Antibody variants against a plant UBX domain

The target is the UBX domain of putative plant UBX domain-containing protein 15 from Arabidopsis thaliana.

Target sequence: DRSVVCSISVRFPNGRRKQRKFLKSEPVQLLWSFCYSHMDESDNKAFKLVQAIPGASKTLDYGAEASFDQYGIANSIISVT

Starting antibody Fv, with VH and VL each numbered sequentially: VH: QVQLQESGPGLVKPSETLSLTCTVSGFSVSDNNWHWVRQAPGKGLEWLGVIKSDGSTYYNTPFTSRLTISVDTSKNQFSLKLSSVTAADTAVYYCARLLRLFFDHWGQGTLVTVSS VL: EIVLTQSPDFQSVTPKEKVTITCRASQSLGLDLHWYQQKPDQSPKLLIKHVSQSASGIPSRFSGSGSGTDFTLTINSLEAEDAATYYCQQDLFKSATFGQGTKLEIK

Predicted starting complex, target first:
């Protein structure tokens, strides 16, 4: 159901792109574990999640409790930097 | 390679402060997130808190008034102090490394008994 | 606080049986759910990370699954050495919590 589900596409530094569906009501913080699950564990470095928007970019706050809908990133493309 | 080793007194009197140190080898204490977890005899694992690589700390709610976690970079150690202990604080105490979202390295654990 | 509730608390099992242990979260965790094995008088050992990914060196009989708030650890053909207590763990909002544990004993 597209009224309650969204899809987030993530572009990793190596050029790979992974996609996962979330409930719009779920916290944006769930995106971080999805990203970690696809990343090399040999490096414990911090990374940023940046929403790609025409003419602007938006860095997502780690630990935020807002939902995908409240944060305004439902059905977005997010880059790991 | 990577080793975490808890040390400290095994017996602490009620109302006093429980103090433990975790000695880290193989990794820099400054570059990782370090946690304390305890386990009362016959019971499950209870997360106590973390000191992160940036120096910030987060403590489990029941312990916020009594717990301090700190780092000594010169000795490559991190420490736990738990004040005003009671018999309910008797447990095996573990230090552990969080790799991103999960604990990949644990110390051997040290039993601390709170008894008069 | 995110609460993790495991089921069952205790199970007496026979070697070669398929065993399932569940973990239910008080809110959605995505892939932030991990499983540990703890044998008597030993430290916990990571089994499964991110719901379904095996940790290094873990026998293939261990697998994980789940989504949202409901997660399962499966031991597909139990061996005697698998007698232990199993815990689920999450770390979503700057703090970790563990389930209460599931103890498996051999009949």
């Amino acid at each position: 159901d597209r009224s309650v589900v969204c899809s987030i596409s993530v572009r990793f530094p190596n050029g790979r792109r992974k996609q996962r569906k979330f409930l719009k009501s779920e916290p944006v913080q769930l995106l971080w574990s999805f990203c970690y699950s696809h990343m090399d564990e040999s490096d414990n470095k911090a990374f940023k999640l940046v929403q790609a928007i025409p003419g602007a970019s938006k860095t997502l706050d780690y630990g935020a409790e807002a939902s995908f809908d409240q944060y305004g990133i439902a059905n977005s493309i997010i880059s790991v930097t | 390679q990577v080793q975490l080793q808890e040390s400290g007194p095994g017996l602490v009197k009620p109302s006093e402060t429980l103090s433990l140190t975790c000695t880290v080898s193989g990794f820099s204490v400054s570059d990782n997130n370090w946690h304390w977890v305890r386990q009362a005899p016959g019971k499950g694992l209870e997360w106590l808190g973390v000191i992160k690589s940036d120096g910030s700390t987060y403590y489990n709610t029941p312990f916020t008034s009594r717990l301090t976690i700190s780092v000594d970079t010169s000795k490559n150690q991190f420490s736990l102090k738990l004040s005003s202990v009671t018999a309910a604080d008797t447990a095996v105490y573990y230090c552990a490394r969080l790799l991103r979202l999960f604990f990949d390295h644990w110390g051997q654990g040290t039993l601390v008994t709170v008894s008069s | 606080e995110i609460v993790l509730t495991q089921s069952p608390d205790f199970q007496s099992v026979t070697p070669k049986e398929k065993v399932t242990i569940t973990c239910r979260a008080s809110q959605s965790l995505g892939l932030d759910l991990h499983w540990y094995q703890q044998k008597p008088d030993q430290s916990p050992k990571l089994l499964i990370k991110h719901v379904s990914q095996s940790a290094s060196g873990i026998p293939s009989r261990f697998s994980g699954s789940g989504s949202g708030t409901d997660f399962t650890l499966t031991i597909n053909s139990l061996e005697a050495e698998d007698a232990a207590t199993y815990y689920c763990q999450q770390d979503l909002f700057k703090s970790a919590t563990f389930g209460q544990g599931t103890k498996l004993e051999i009949k």

Every structure and binding outcome described here is a computational prediction rather than a measurement.

Round 1 changes VL serine 28 to tyrosine, which is expected to reduce affinity greatly. In CDR-L1, Ser28 lies against target Glu26 and hydrogen-bonds to it. With tyrosine, the antibody cannot be placed reliably on the target, so a poor fit of the larger ring is only a possible explanation. The starting design remains the baseline.

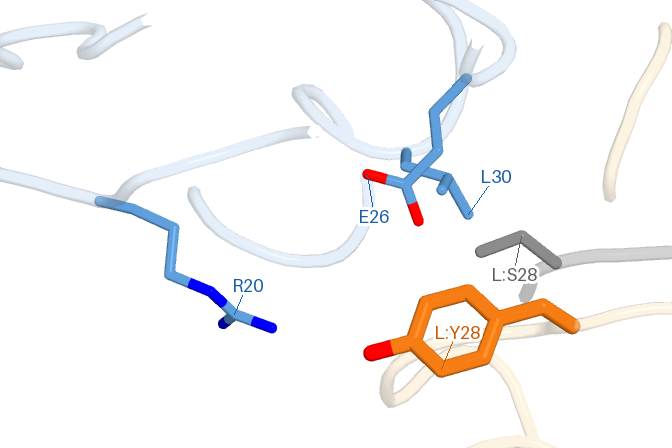
VL serine 28 (old side chain, gray) to tyrosine (new, orange), with target Arg20, Glu26 and Leu30 in blue. Only one of the repeated predictions is pictured each time, with dashes for its possible hydrogen bonds; the text goes by what most predictions agree on, which may be fewer bonds.

Round 2 changes VH leucine 99 to arginine and is expected to enhance affinity. Leucine at this CDR-H3 position simply rests against target Glu41 and Asn44. Arginine hydrogen-bonds to Asn44 and to the backbone of Glu41 and Asp43, suggesting that a long hydrogen-bond donor suits this acidic loop. Nearby, VH Arg100 trades a backbone bond with target Asp43 for one with Tyr36. Arg99 enters the baseline.

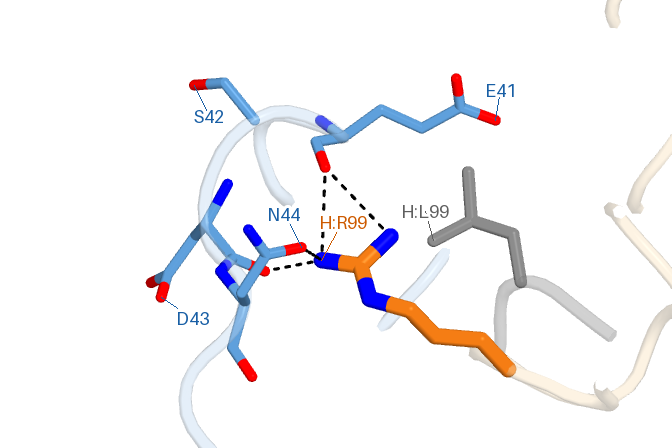
VH leucine 99 to arginine, with target Glu41, Ser42, Asp43 and Asn44.

Round 3 combines VH phenylalanine 102 to tyrosine with VL aspartate 32 to asparagine. Predicted affinity is about the same. Tyr102 turns a glancing contact with target Glu41 into a hydrogen bond, while Asn32 loses the backbone-mediated bond that aspartate makes with target Ser33. VH Arg99 also loses its bonds to the target backbone at Glu41 and Asp43, gaining one at Asn44. Gains and losses may cancel, and neither edit is kept.

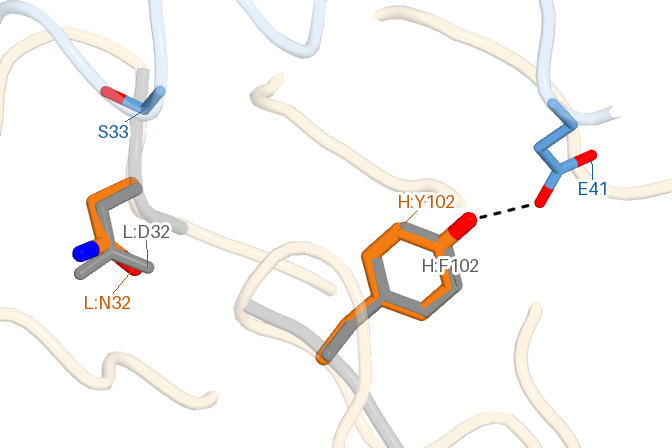
VH phenylalanine 102 to tyrosine and VL aspartate 32 to asparagine, with target Ser33 and Glu41.

Round 4 pairs VH leucine 101 to aspartate with VH phenylalanine 102 to tyrosine, and together they are expected to enhance affinity. Leu101 sits against Ser33 and Tyr36 on a target helix; Asp101 keeps the Tyr36 contact and hydrogen-bonds to Ser33. Either ring at VH position 102 only grazes target Glu41. A carboxylate accepting a bond from serine is a plausible source of the gain, although this round cannot separate the edits. Both join the baseline.

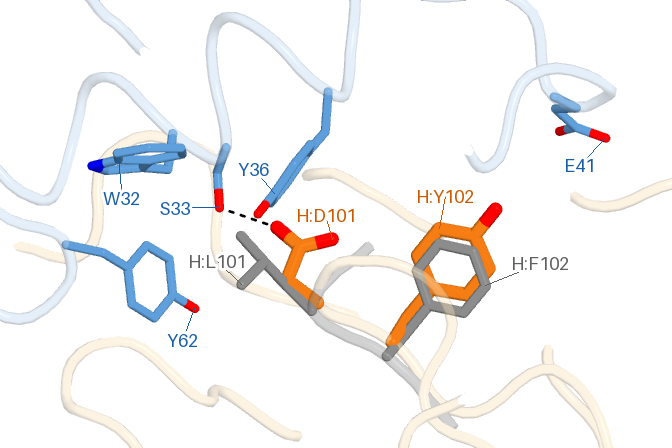
VH leucine 101 to aspartate and phenylalanine 102 to tyrosine, with target Ser33, Tyr36 and Glu41.

In round 5, VL leucine 31 to valine is expected to reduce affinity slightly. Leu31 reaches from CDR-L1 to target Arg20, Ser33 and Phe34, whereas the shorter valine reaches only Ser33. The smaller contact surface may explain the cost. Leucine stays.

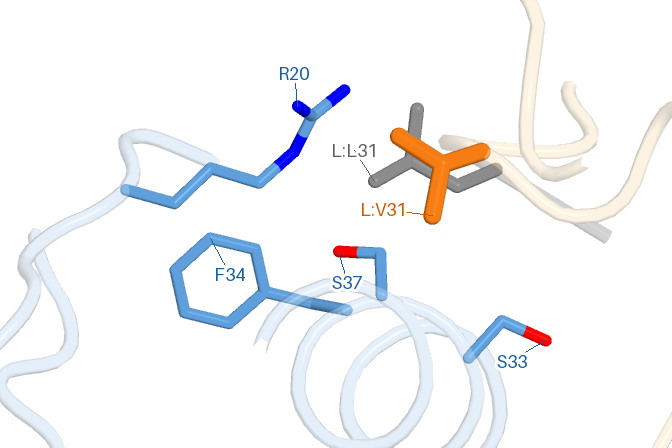
VL leucine 31 to valine, with target Arg20, Ser33 and Phe34.

Round 6 changes VH asparagine 32 to tyrosine and VL phenylalanine 93 to leucine. The pair is expected to reduce affinity. In CDR-H1, Tyr32 lies against and hydrogen-bonds to target Asn44, which asparagine scarcely reaches. In CDR-L3, however, Leu93 retains target Gln29 but gives up Pro27 and Glu65. The lost packing may outweigh the new bond, though neither edit is tested alone. The baseline is unchanged.

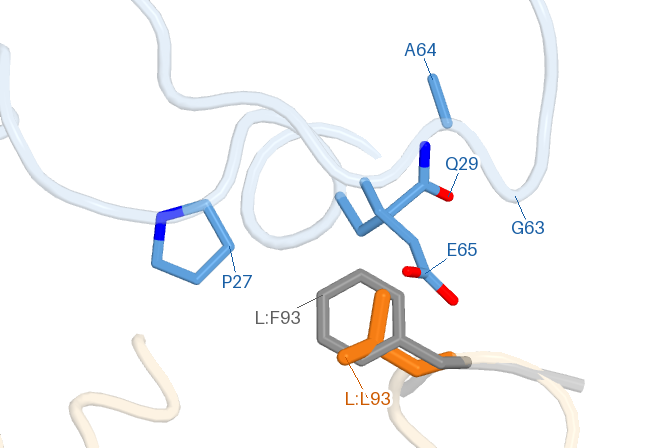
VL phenylalanine 93 to leucine, with target Pro27, Gln29 and Glu65.

Round 7 combines VH arginine 99 to phenylalanine with VL phenylalanine 93 to leucine, and a slight reduction in affinity is expected. Phe99 rests on target Glu41 and Asn44 but cannot supply arginine's hydrogen bond to the Glu41 backbone. Leu93 now has no persistent contact with the target. Either loss could contribute, and both edits are set aside.

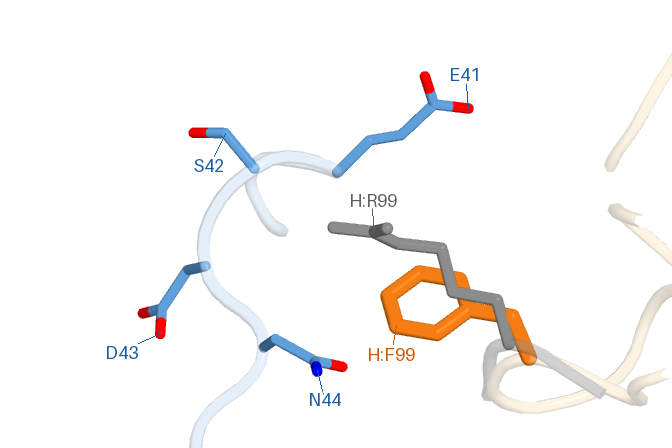
VH arginine 99 to phenylalanine, with target Glu41, Asp43 and Asn44.

Round 8 changes VL phenylalanine 93 to glycine, which is expected to reduce affinity. Removing the side chain removes its contacts with target Pro27, Gln29 and Glu65, and neighboring VL Leu92 loses its backbone hydrogen bond to Gln29. A new salt bridge between VL Lys94 and target Glu65 appears insufficient to compensate. This single edit supports a role for the ring, and Phe93 stays.

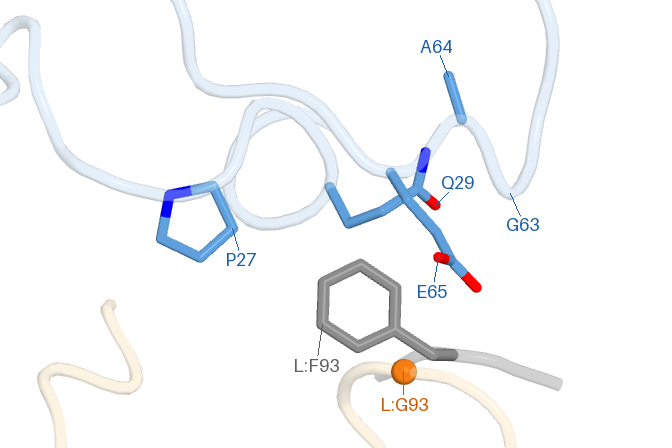
VL phenylalanine 93 to glycine, with target Pro27, Gln29 and Glu65.

In round 9, VH arginine 97 to serine is expected to reduce affinity sharply. Arg97 only brushes target Asn44, and the serine variant has no dependable predicted placement, so direct contacts do not explain the result. The arginine might support the shape of CDR-H3 from the base of the loop. It is retained.

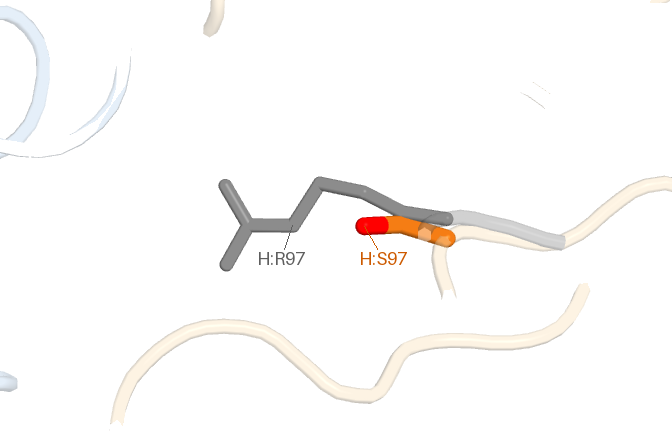
VH arginine 97 to serine, with the old binder laid onto the new pose and no target residue near enough to draw.

Round 10 changes VL aspartate 32 to asparagine, this time alone, and is expected to enhance affinity slightly. Asp32 makes only marginal contact with target Ser33 in this baseline, while Asn32 hydrogen-bonds to it. With VH Asp101 now engaging the same serine, a neutral amide may fit better than another negative charge. That context could explain the difference from round 3. Asn32 is carried forward.

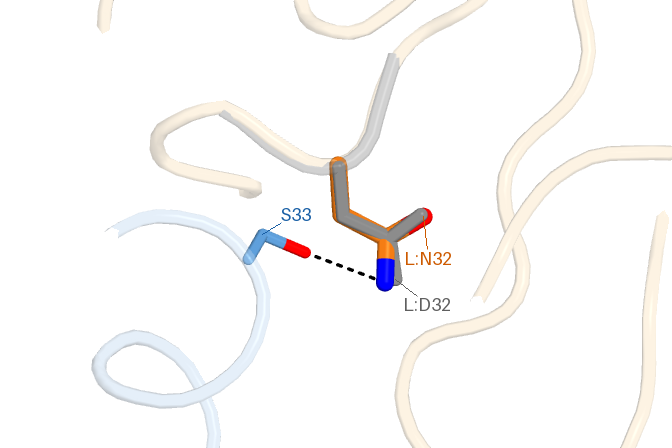
VL aspartate 32 to asparagine, with target Ser33.

Round 11 changes VL phenylalanine 93 to histidine. Reduced affinity is expected. Histidine preserves the contacts with target Pro27 and Gln29 but not Glu65, and VL Leu92 again loses its backbone bond to Gln29. A smaller, more polar ring seems an incomplete substitute, so the baseline keeps phenylalanine.

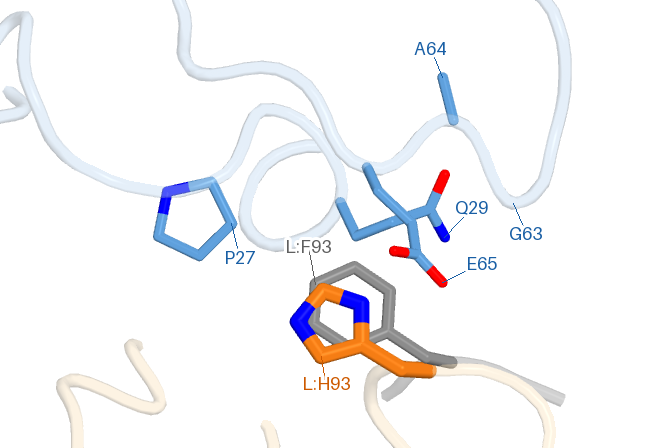
VL phenylalanine 93 to histidine, with target Pro27, Gln29 and Glu65.

In round 12, VH arginine 99 to tyrosine is expected to leave affinity essentially unchanged. Tyrosine loses the bond to target Asn44 but maintains those to the backbone of Glu41 and Asp43, while VH Tyr102 gains a bond to Glu41. This suggests that hydrogen bonding to the loop backbone matters more here than positive charge. Arg99 remains.

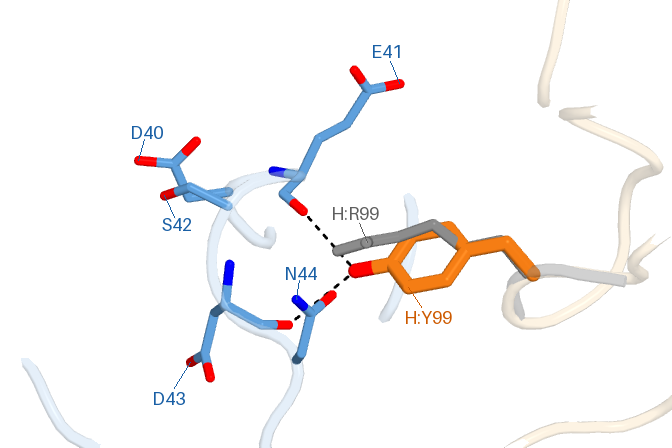
VH arginine 99 to tyrosine, with target residues Asp40 through Asn44.

Round 13 repeats VL leucine 31 to valine on the baseline that now includes VL Asn32. Little change in affinity is expected. Valine again keeps target Ser33 and loses Arg20 and Phe34, but Asn32 now also presses against Ser33, which may offset the small cost seen in round 5. The edit is not adopted.

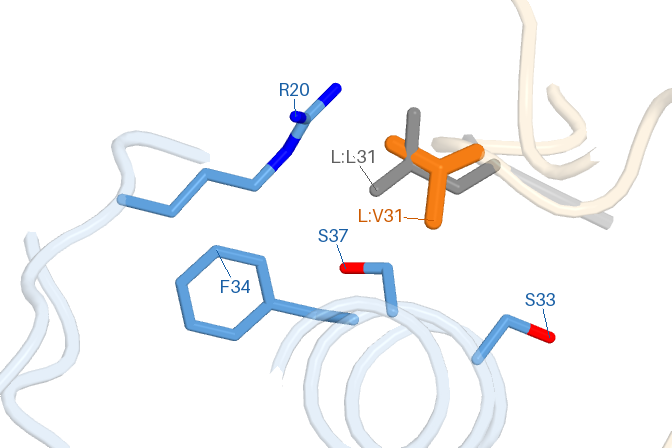
VL leucine 31 to valine, with target Arg20, Ser33, Phe34 and Ser37.

Round 14 changes VL lysine 94 to methionine, and predicted affinity holds about level. Lysine at this CDR-L3 position has no lasting contact with the target, whereas methionine settles against target Tyr62. The added nonpolar contact apparently contributes little, and lysine stays.

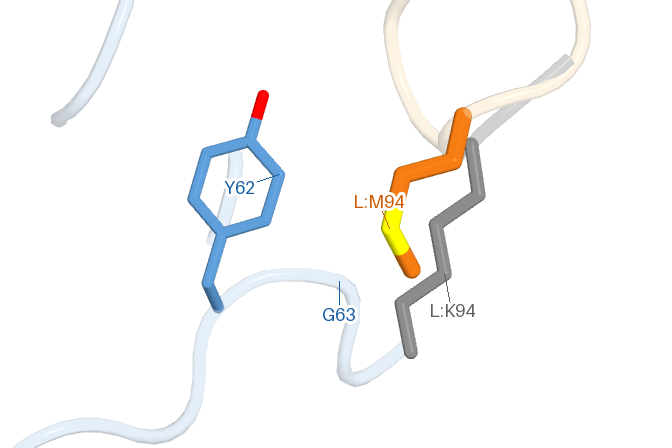
VL lysine 94 to methionine, with target Tyr62 and Gly63.

Round 15 changes VH aspartate 101 to leucine and VL asparagine 32 to aspartate. Restoring these starting residues is expected to reduce affinity. Leu101 touches target Ser33 and Tyr36 without hydrogen bonding, and Asp32 bonds to Ser33 only through backbone. Because the VL position 32 edit alone has just a slight effect in round 10, the plainer loss here suggests that Asp101 also contributes. The baseline stands.

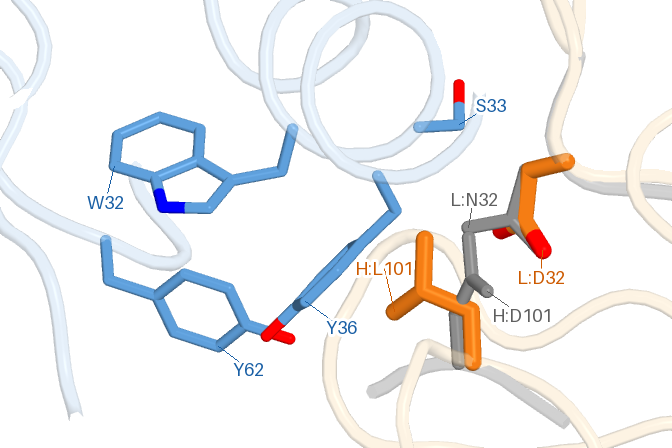
VH aspartate 101 to leucine and VL asparagine 32 to aspartate, with target Trp32, Ser33 and Tyr36.

Round 16 changes VL histidine 50 to serine, for which a large reduction in affinity is expected. From CDR-L2, His50 lies against Tyr36 and Ser37 on the target helix. Serine only skims Ser37, and VL Leu31 also loses contact with target Arg20. The ring probably fills space that a small hydroxyl side chain cannot. His50 is kept.

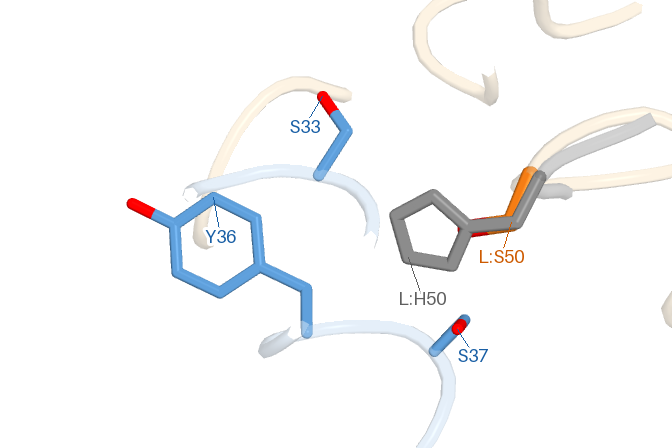
VL histidine 50 to serine, with target Ser33, Tyr36 and Ser37.

The best design overall is the baseline set in round 10, carrying VH Arg99, Asp101 and Tyr102 together with VL Asn32. Its interface is predicted with confidence, and its edits are expected to enhance affinity greatly over the start.

Final design: VH: QVQLQESGPGLVKPSETLSLTCTVSGFSVSDNNWHWVRQAPGKGLEWLGVIKSDGSTYYNTPFTSRLTISVDTSKNQFSLKLSSVTAADTAVYYCARLRRDYFDHWGQGTLVTVSS VL: EIVLTQSPDFQSVTPKEKVTITCRASQSLGLNLHWYQQKPDQSPKLLIKHVSQSASGIPSRFSGSGSGTDFTLTINSLEAEDAATYYCQQDLFKSATFGQGTKLEIK

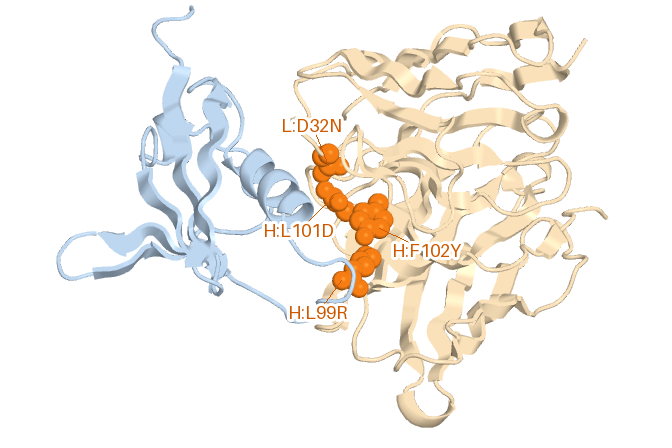
The whole final complex, with the target pale blue, the binder pale orange and side chains that differ from the start as orange spheres.

The predictions favor a binder that hydrogen-bonds to the target's acidic loop and fits closely against the adjacent helix. At the loop, VH position 99 calls for a long donor, arginine or tyrosine, that reaches the backbone of target Glu41 and Asp43. VH Arg100 bonds to the same loop and VL Lys49 forms a salt bridge with target Glu41, although neither is varied here. At the helix, the favored arrangement gives target Ser33 polar partners in VH Asp101 and VL Asn32, and lays the ring of VL His50 against target Tyr36 and Ser37. Further along, the predictions favor a large nonpolar ring at VL position 93, over target Pro27, Gln29 and Glu65, and a small serine at VL position 28 beside target Glu26.

The edits to avoid most, on these predictions, are tyrosine at VL position 28 and serine in place of VL His50 or VH Arg97, even though that arginine hardly meets the target. Smaller replacements for VL Phe93 are also disfavored. There is more freedom at VL position 31, where valine costs little or no predicted affinity, and at VL position 94, where lysine and methionine fare alike.